# A nanobody against the strands and loops of an acetone carboxylase

A lone lysine stands where a charged loop of aspartate, arginine and glutamate runs into a small, valine-rich sheet. This surface belongs to the target, an acetone carboxylase from Actinomycetota, whose sequence here may represent only one domain.

Target sequence: MSGDRGTDAVLCSAKGCRAPARWALVWNNPKLHTPDREKVWTACDEHREQLAHHLAVRSFLRRVDPLA

Starting nanobody (VHH): QVQLVESGGGLVQAGGSLRLSCAASRYIFSRYPMAWFRRAPGKEREFVAAISGSGGRTYYADSVKGRFTISRDHAKNTVSLQMNSLRPEDTAVYYCAIVLDLDYIYTGKGAIYWGQGTRVTVSA

In silico complex, binder last:
């Protein structure tokens, strides 16, 4: 993360990935979550489509937001 | 870039009130939970209050429940913390944060953007 923030870098959620996240994949599992609850996976550019697909085929994915 | 700007801190006598405000620079984050944390001298940062992205759910640390109220204004992309019945132990730097996931709010691990903080001093 560039320097004017008091935050640690947010990393891609893909297993073993250490790249900075550039995307928030917002999701909800209707069997487990109330409709207003939003879960988030983070993704770098290289893993965005893989992680989004994983959620989308289960109908969990609600949106993809840029983090930058 | 995301910026969070806190305001409203200052010096107040015990029993008094202050209202903190936090504005987020990017509208897209108006959909995300927001929280207040504080850091007292010599202590670790601790959770104070959080509000869901919709504004429909609020959460409070036991130490502030009944005295502090968190609210948000989606049109202005701001969150506020009304602090009543202040005590000297409330003295701290208060930080606003955008939180990705409320499941981890009490530890701060779900927070991705932090403000620079606003100082609150409560004199005896």
């Amino acid at each position: 993360m560039s320097g004017d923030r008091g935050t640690d870098a947010v990393l891609c959620s893909a297993k073993g990935c250490r790249a900075p996240a550039r995307w928030a994949l917002v999701w909800n599992n209707p069997k487990l979550h109330t409709p207003d609850r939003e879960k988030v996976w983070t993704a770098c550019d290289e893993h965005r489509e893989q992680l989004a697909h994983h959620l989308a085929v289960r109908s969990f994915l609600r949106r993809v937001d840029p983090l930058a | 870039q995301v910026q969070l700007v806190e305001s409203g801190g200052g010096l107040v006598q015990a029993g008094g009130s202050l209202r903190l405000s936090c504005a987020a620079s990017r509208y897209i984050f108006s959909r995300y939970p927001m929280a207040w944390f504080r850091r007292a001298p010599g202590k670790e940062r601790e959770f104070v209050a959080a509000i869901s992205g919709s504004g429909g759910r609020t959460y409070y640390a036991d130490s502030v429940k009944g005295r502090f109220t968190i609210s948000r204004d989606h049109a202005k992309n701001t969150v506020s913390l009304q602090m009543n019945s202040l005590r000297p132990e409330d003295t701290a730097v208060y930080y606003c944060a955008i939180v990705l996931d409320l499941d981890y709010i009490y530890t701060g691990k779900g927070a991705i953007y932090w403000g620079q903080g606003t100082r609150v001093t409560v004199s005896a």

All structures and binding outcomes below were predicted by computation, and none was measured. Residues are numbered sequentially along each chain, not by an antibody scheme, and the binder's three recognition loops are called CDR1, CDR2 and CDR3. At each step, a script changed the best design so far, the baseline, and the variant was compared with it. The starting nanobody could not be placed on the target with confidence.

## CDR1 and the far end of CDR3

With Arg26Pro and Phe29Tyr in CDR1, the binder was predicted to bind the target much as before. Pro26 found no lasting partner, while Tyr29 formed a hydrogen bond to the backbone of the target's terminal Ala68. That bond brought no evident advantage, and neither change was kept.

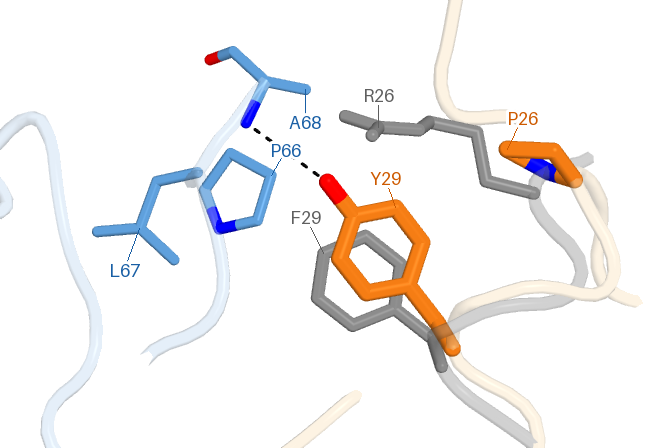
Phe29Tyr and Arg26Pro, with old side chains in gray, new ones in orange, and target Pro66, Leu67 and Ala68 in blue. In every panel, a dashed line is a polar contact in that particular model; the text goes by what most predictions agree on, which may be fewer bonds.

For the variant with Arg26Leu in CDR1 and Tyr113Trp in CDR3, modelled binding persisted essentially unchanged. The large ring of Trp113 rested against target Leu67, but Leu26 made no consistent contact. The starting design remained the baseline.

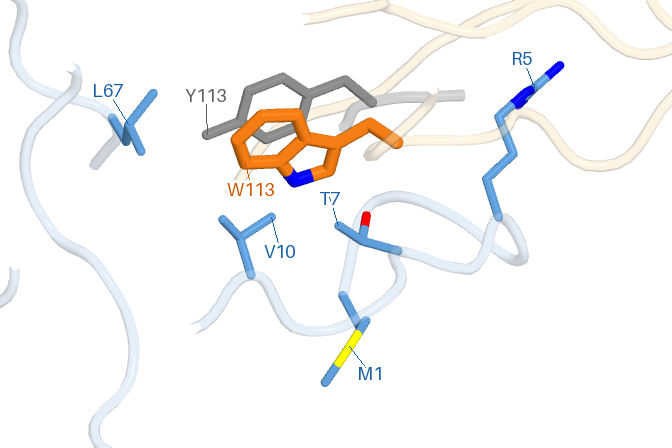
Tyr113Trp with target Met1, Arg5, Thr7, Val10 and Leu67.

In silico, the affinity of the CDR3 variant Ala111Leu with Ile112Val improved over the baseline. Leu111 lay against target Val10 and Thr42, and Val112 grazed target Thr7 and Val10. Leucine plausibly reached nonpolar surface that alanine could not, although the changes were not tested separately. Both were carried forward.

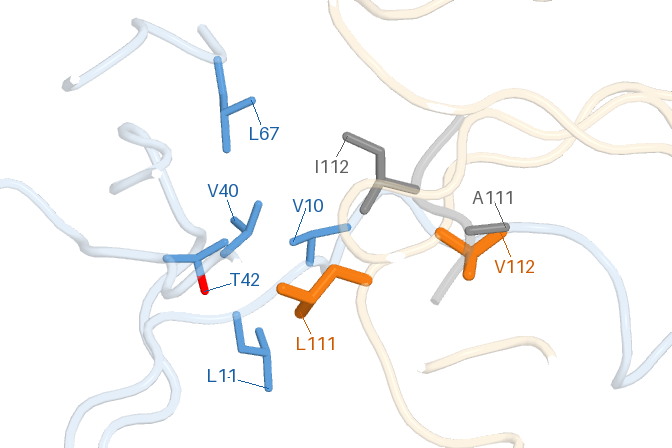
Ala111Leu and Ile112Val with target Val10, Leu11, Val40, Thr42 and Leu67.

## The charged loop and the neighbouring strands

With Tyr106Arg in CDR3, the binder was expected to bind about as well as before. The tyrosine had no regular partner, and the arginine came near target Arg37. Like charges might repel, but no net penalty emerged, and the baseline stood.

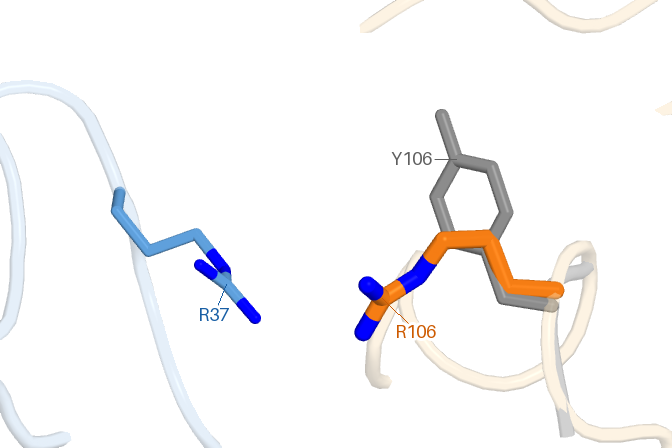
Tyr106Arg with target Arg37.

For the CDR1 variant Arg26Met with Tyr32Trp, predicted binding deteriorated sharply. In the baseline, Arg26 hydrogen-bonded to the backbone of target Leu67 and leaned on Ala68, while binder Tyr32 lay against target Val26 and Asp65, hydrogen-bonding to the latter. The variant had no reliable placement. Methionine lacks arginine's hydrogen-bond donors, and tryptophan is bulkier than tyrosine and has no hydroxyl, so either could have been responsible.

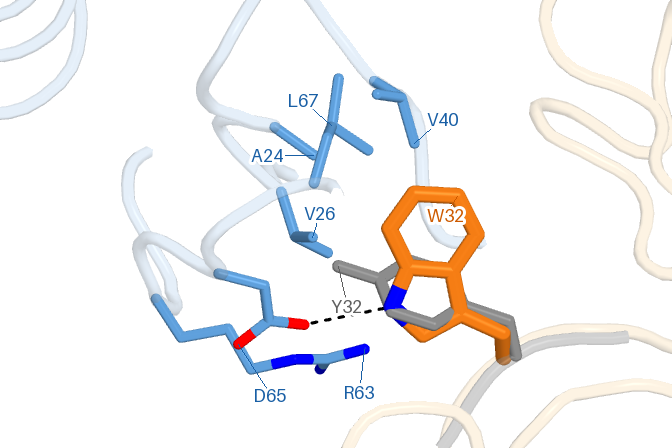
Tyr32Trp with target residues including Val26, Arg63 and Asp65.

The computed affinity of the CDR3 variant Asp101Gln with Leu102Tyr was on par with the baseline, which was retained. Gln101 kept the aspartate's hydrogen bond to the backbone of target Val40 and packed against that residue, but gave up the salt bridge to target Lys39. Tyr102 brushed target Glu38, whereas leucine had no stable contact. As the binder shifted, its Ile28 and Arg45 met target Pro66 and Met1, while its Arg26, Tyr32 and Leu111 lost contacts. Gains and losses may have cancelled.

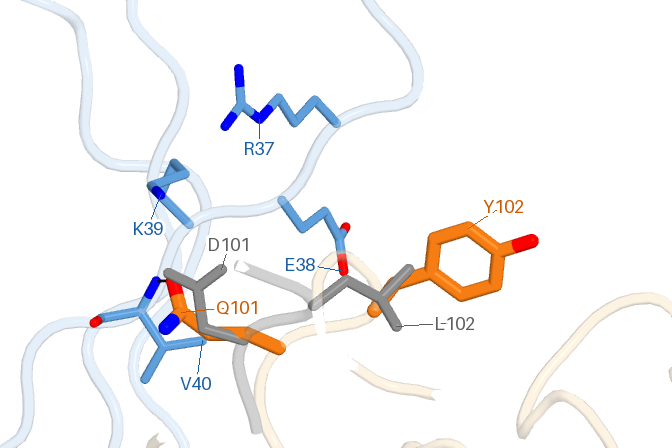
Asp101Gln and Leu102Tyr with target Arg37, Glu38, Lys39 and Val40.

With Asp101Gln and Asp103Thr, the binder was predicted to bind less avidly. Both aspartates had formed salt bridges with target Lys39, and Asp103 also with target Arg37, but their neutral replacements only skimmed this stretch. The binder moved, bringing its Arg31 against target Arg63 and loosening the packing of its Tyr32 and Leu111. Removing negative charge opposite a basic patch was the likely cost.

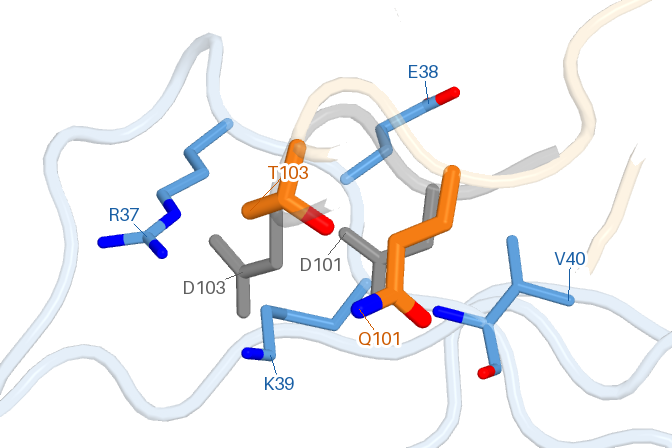
Asp101Gln and Asp103Thr with target Arg37, Glu38, Lys39 and Val40.

For the variant with Ile28Leu in CDR1 and Asp101Asn in CDR3, modelled binding fell steeply, and no dependable complex emerged. Ile28 had rested on target Asp65, and Asp101 had held target Lys39 and the Val40 backbone. Although both changes look conservative, one moves a branch point and the other removes a charge, and their effects could not be separated.

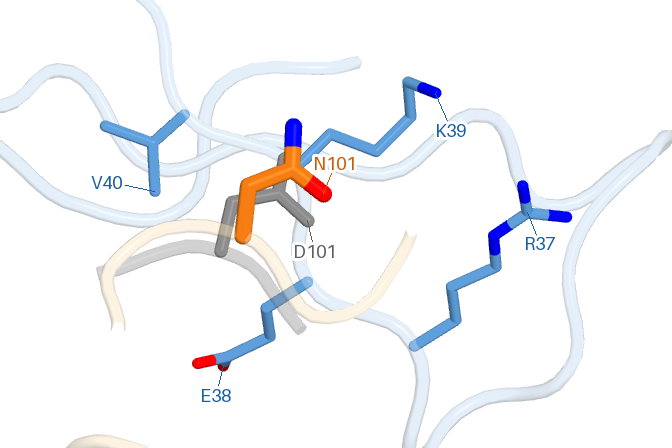
Asp101Asn with target Arg37, Glu38, Lys39 and Val40.

## The nonpolar patch and its flanks

In silico, the affinity of the CDR3 variant Leu100Ile with Tyr113Ala declined relative to the baseline. Leu100 had covered target Leu67 and Tyr113 had covered target Val10, whereas the variant could not be positioned reliably. Reshaping one side chain while removing the other's ring probably spoiled the fit to this hydrophobic surface.

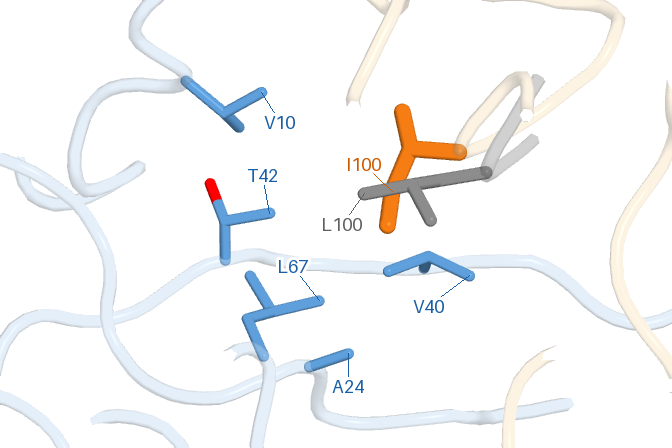
Leu100Ile with target Val10, Ala24, Val40, Thr42 and Leu67.

With Arg26Ala and Asp103Thr, the binder was expected to hold the target less tightly. Ala26 lost the arginine's grip on target Leu67 and Ala68, and Thr103 offered a hydrogen bond to target Lys39 in place of salt bridges to Arg37 and Lys39. Binder Tyr32 and Leu111 also lost packing. Both variants containing Asp103Thr had thus fared worse, which suggested a role for that charge without isolating it.

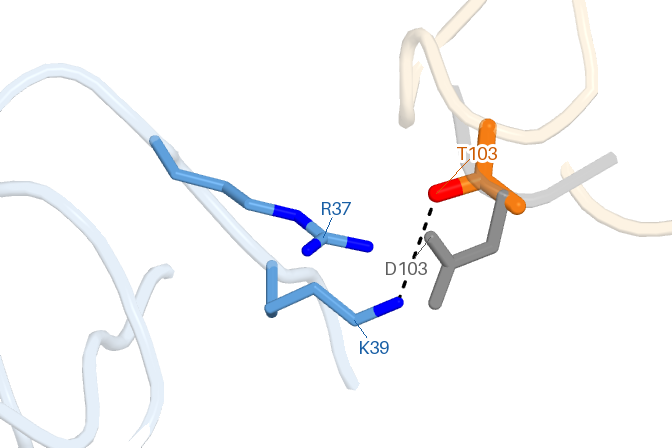
Asp103Thr with target Arg37 and Lys39.

For Leu102Tyr alone, predicted binding improved, and the change entered the baseline. Neither side chain touched the target steadily, so direct contacts did not explain the gain. Elsewhere, binder Ile28 gained packing against target Pro66, as did Asp101 against target Val40, while binder Tyr32 and Leu111 lost some. Since the same tyrosine had brought no benefit alongside Asp101Gln, that glutamine had probably been a liability.

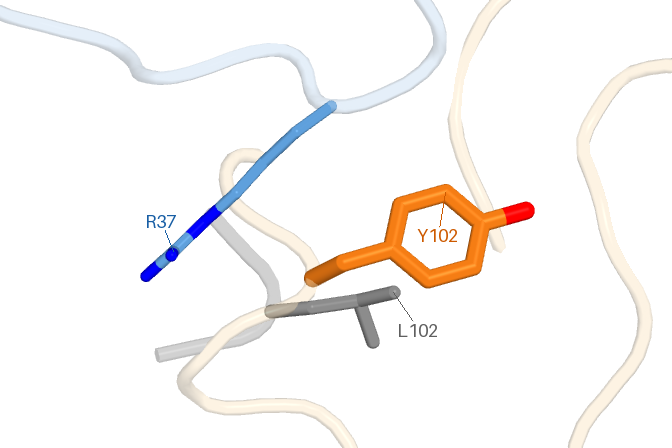
Leu102Tyr with target Arg37.

The computed affinity of Leu111Gln with Val112His fell below the new baseline. The old residues lightly touched the surface around target Val10, and the new ones did likewise. Binder Asp103 gained packing against target Lys39, while Asp101 lost it against target Val40. More polar side chains may suit this patch less well, though such faint contacts were weak evidence.

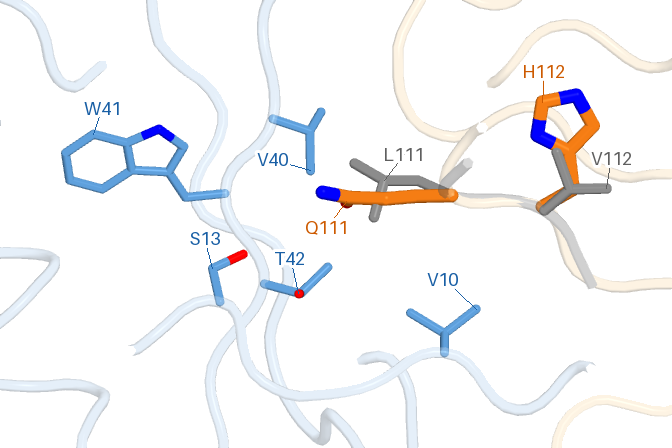
Leu111Gln and Val112His with target Val10, Ser13, Val40, Trp41 and Thr42.

## The periphery of the interface

With Lys109Glu in CDR3, the binder was predicted to bind less avidly. Neither residue had a persistent target partner, and binder Leu111 even regained packing against target Thr42. The contacts did not account for the result, though reversing a charge might have altered the loop's shape or its longer-range electrostatics.

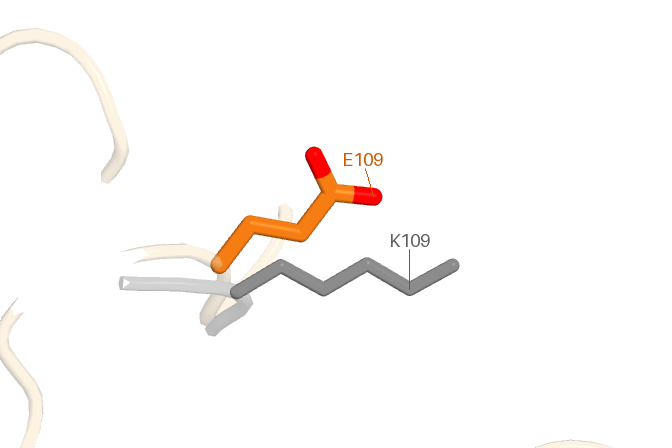
Lys109Glu, with no target residue near enough to draw.

For the variant with Met34Arg in CDR1 and Tyr106Arg in CDR3, modelled binding improved, and both changes were adopted. Neither position engaged the target steadily before or after. However, binder Tyr32, Leu100 and Tyr102 gained packing against target Val26, Val40 and Asp36, respectively, while Asp101 lost its packing against target Val40. The effect therefore appeared indirect. Tyr106Arg alone had been neutral, but on an earlier baseline, so Met34Arg could not take sole credit.

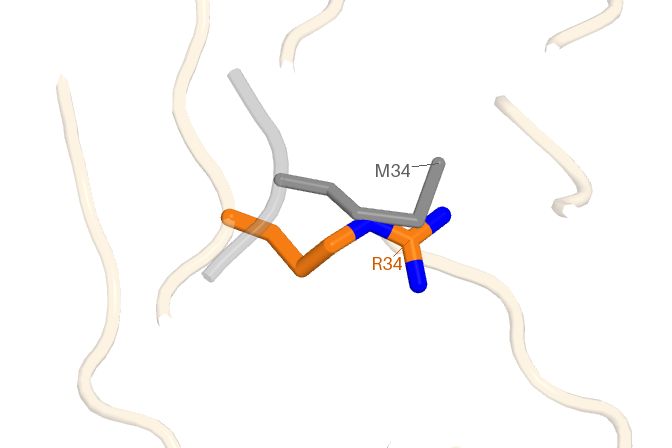
Met34Arg, with no target residue near enough to draw.

## The contact face of CDR1 and CDR3

In silico, the affinity of the Asp103Gly variant dropped far below the baseline. The aspartate had formed salt bridges with target Arg37 and Lys39, whereas glycine scarcely reached Arg37. Binder Asp101 picked up a salt bridge to target Arg37 and Leu111 gained packing, but binder Arg57 in CDR2 lost its bridge to target Asp36, and binder Tyr32 and Leu100 lost packing. This step isolated position 103, where the missing charge probably mattered, perhaps compounded by glycine's flexibility.

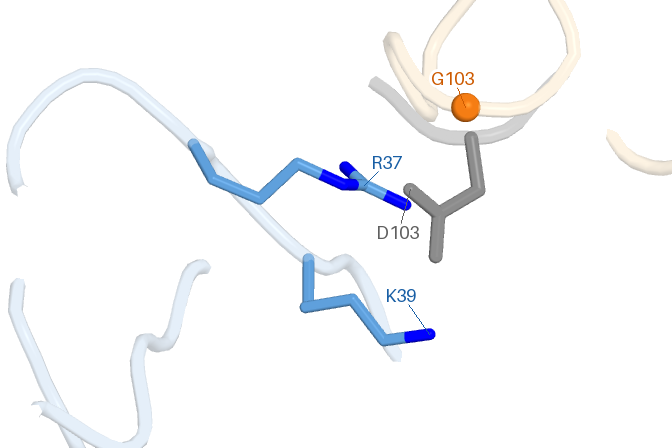
Asp103Gly with target Arg37 and Lys39.

With Ile28Tyr and Tyr32Gln, the binder was expected to bind far less avidly, and its placement became uncertain. Ile28 had fitted against target Asp65 and Pro66, while Tyr32 had combined packing against target Val26 and Asp65 with a hydrogen bond to that aspartate. Added bulk at the first position, a missing ring at the second, or both may have dislodged CDR1.

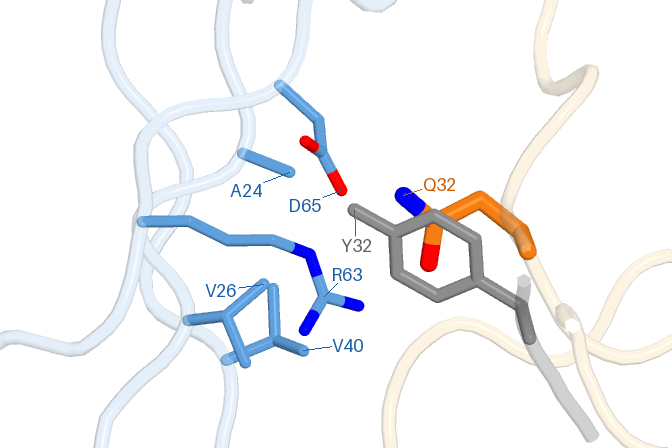
Tyr32Gln with target Ala24, Val26, Val40, Arg63 and Asp65.

For the Tyr113Phe variant, predicted binding deteriorated. Phenylalanine kept the contact with target Val10 and added one with Leu67. Binder Arg26 gained a hydrogen bond to the backbone of target Ala68, while Asp103 lost packing against target Lys39. The tyrosine hydroxyl apparently mattered, but the contacts did not show why.

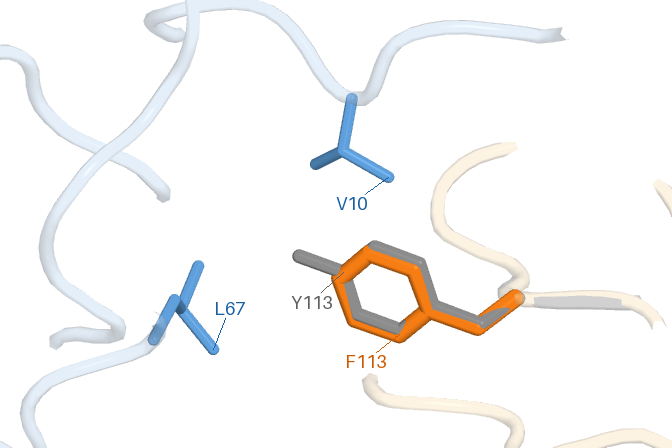
Tyr113Phe with target Val10 and Leu67.

Computed affinity declined for Arg31Asn in CDR1 combined with Tyr102Glu in CDR3. Arg31 had formed a salt bridge with target Asp65 and lain against target Arg63 despite their like charges, and asparagine kept neither contact. In this baseline, Tyr102 lay along target Asp36, Arg37 and Glu38, with a hydrogen bond between its backbone and that of Glu38. Glu102 only grazed target Glu38, possibly repelled by the loop's acidic residues. Binder Tyr32 and Leu100 also lost packing, and either change could have caused the decline.

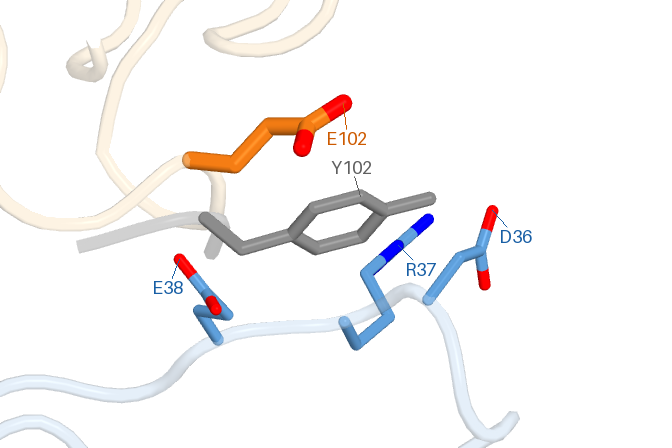
Tyr102Glu with target Asp36, Arg37 and Glu38.

With Leu100Tyr, the binder was predicted to bind much more weakly. Leucine had nestled against target Val40 and Leu67, and with tyrosine no trustworthy arrangement was found. The larger, rigid ring and its polar tip probably could not be accommodated in that space.

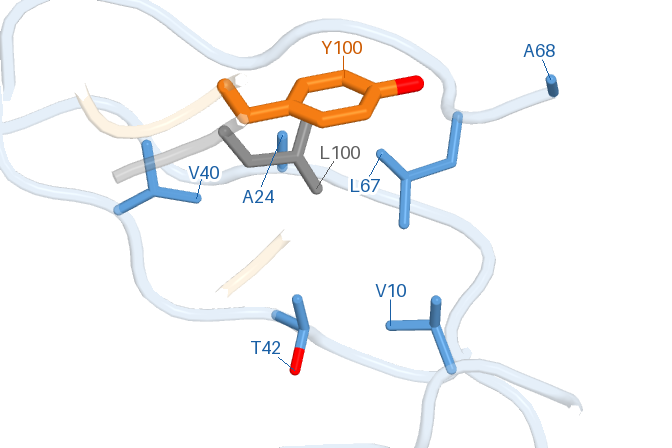
Leu100Tyr with target residues including Val10, Val40 and Leu67.

## The interface as a whole

The best design carried Met34Arg, Leu102Tyr, Tyr106Arg, Ala111Leu and Ile112Val. Its predicted binding was far better than that of the starting nanobody, and its interface was modelled with confidence. Of the changed residues, only Tyr102 made steady target contacts in this complex.

Final sequence: QVQLVESGGGLVQAGGSLRLSCAASRYIFSRYPRAWFRRAPGKEREFVAAISGSGGRTYYADSVKGRFTISRDHAKNTVSLQMNSLRPEDTAVYYCAIVLDYDYIRTGKGLVYWGQGTRVTVSA

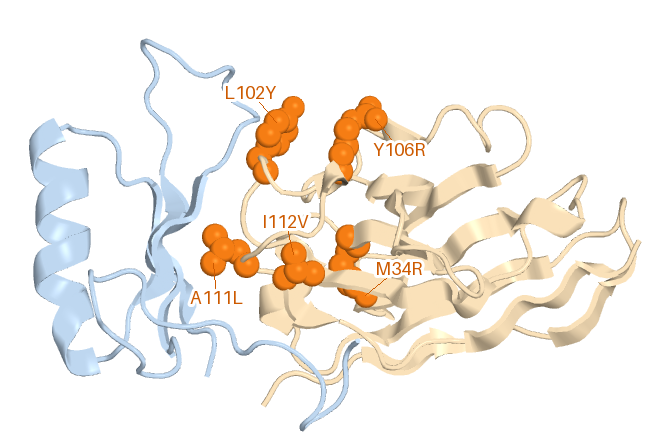
The final complex, with the target in pale blue, the binder in pale orange and the side chains that differ from the start as orange spheres.

The predictions favored a CDR3 that matched both the charged and the nonpolar parts of the site. This meant aspartates at 101 and 103 facing target Lys39, with Asp103 also reaching target Arg37, and a tyrosine at 102 lying along the target's charged loop. Beside them, they favored leucine at 100 against target Val40 and Leu67, and tyrosine over phenylalanine at 113 against target Val10. Aliphatic residues at 111 and 112 and arginines at 34 and 106 were supported as pairs, and lysine was preferred to glutamate at 109.

In CDR1, the favored arrangement gathered Ile28, Arg31 and Tyr32 around target Asp65, supplying packing, positive charge and a hydrogen-bonding ring, while Arg26 held the backbone of target Leu67. These positions were only ever changed in combination, so their individual importance remained uncertain. The changes that the predictions most clearly advised against were stripping the acidic side chain from binder position 103, placing a bulky ring at 100, and replacing Tyr32 together with a CDR1 neighbour.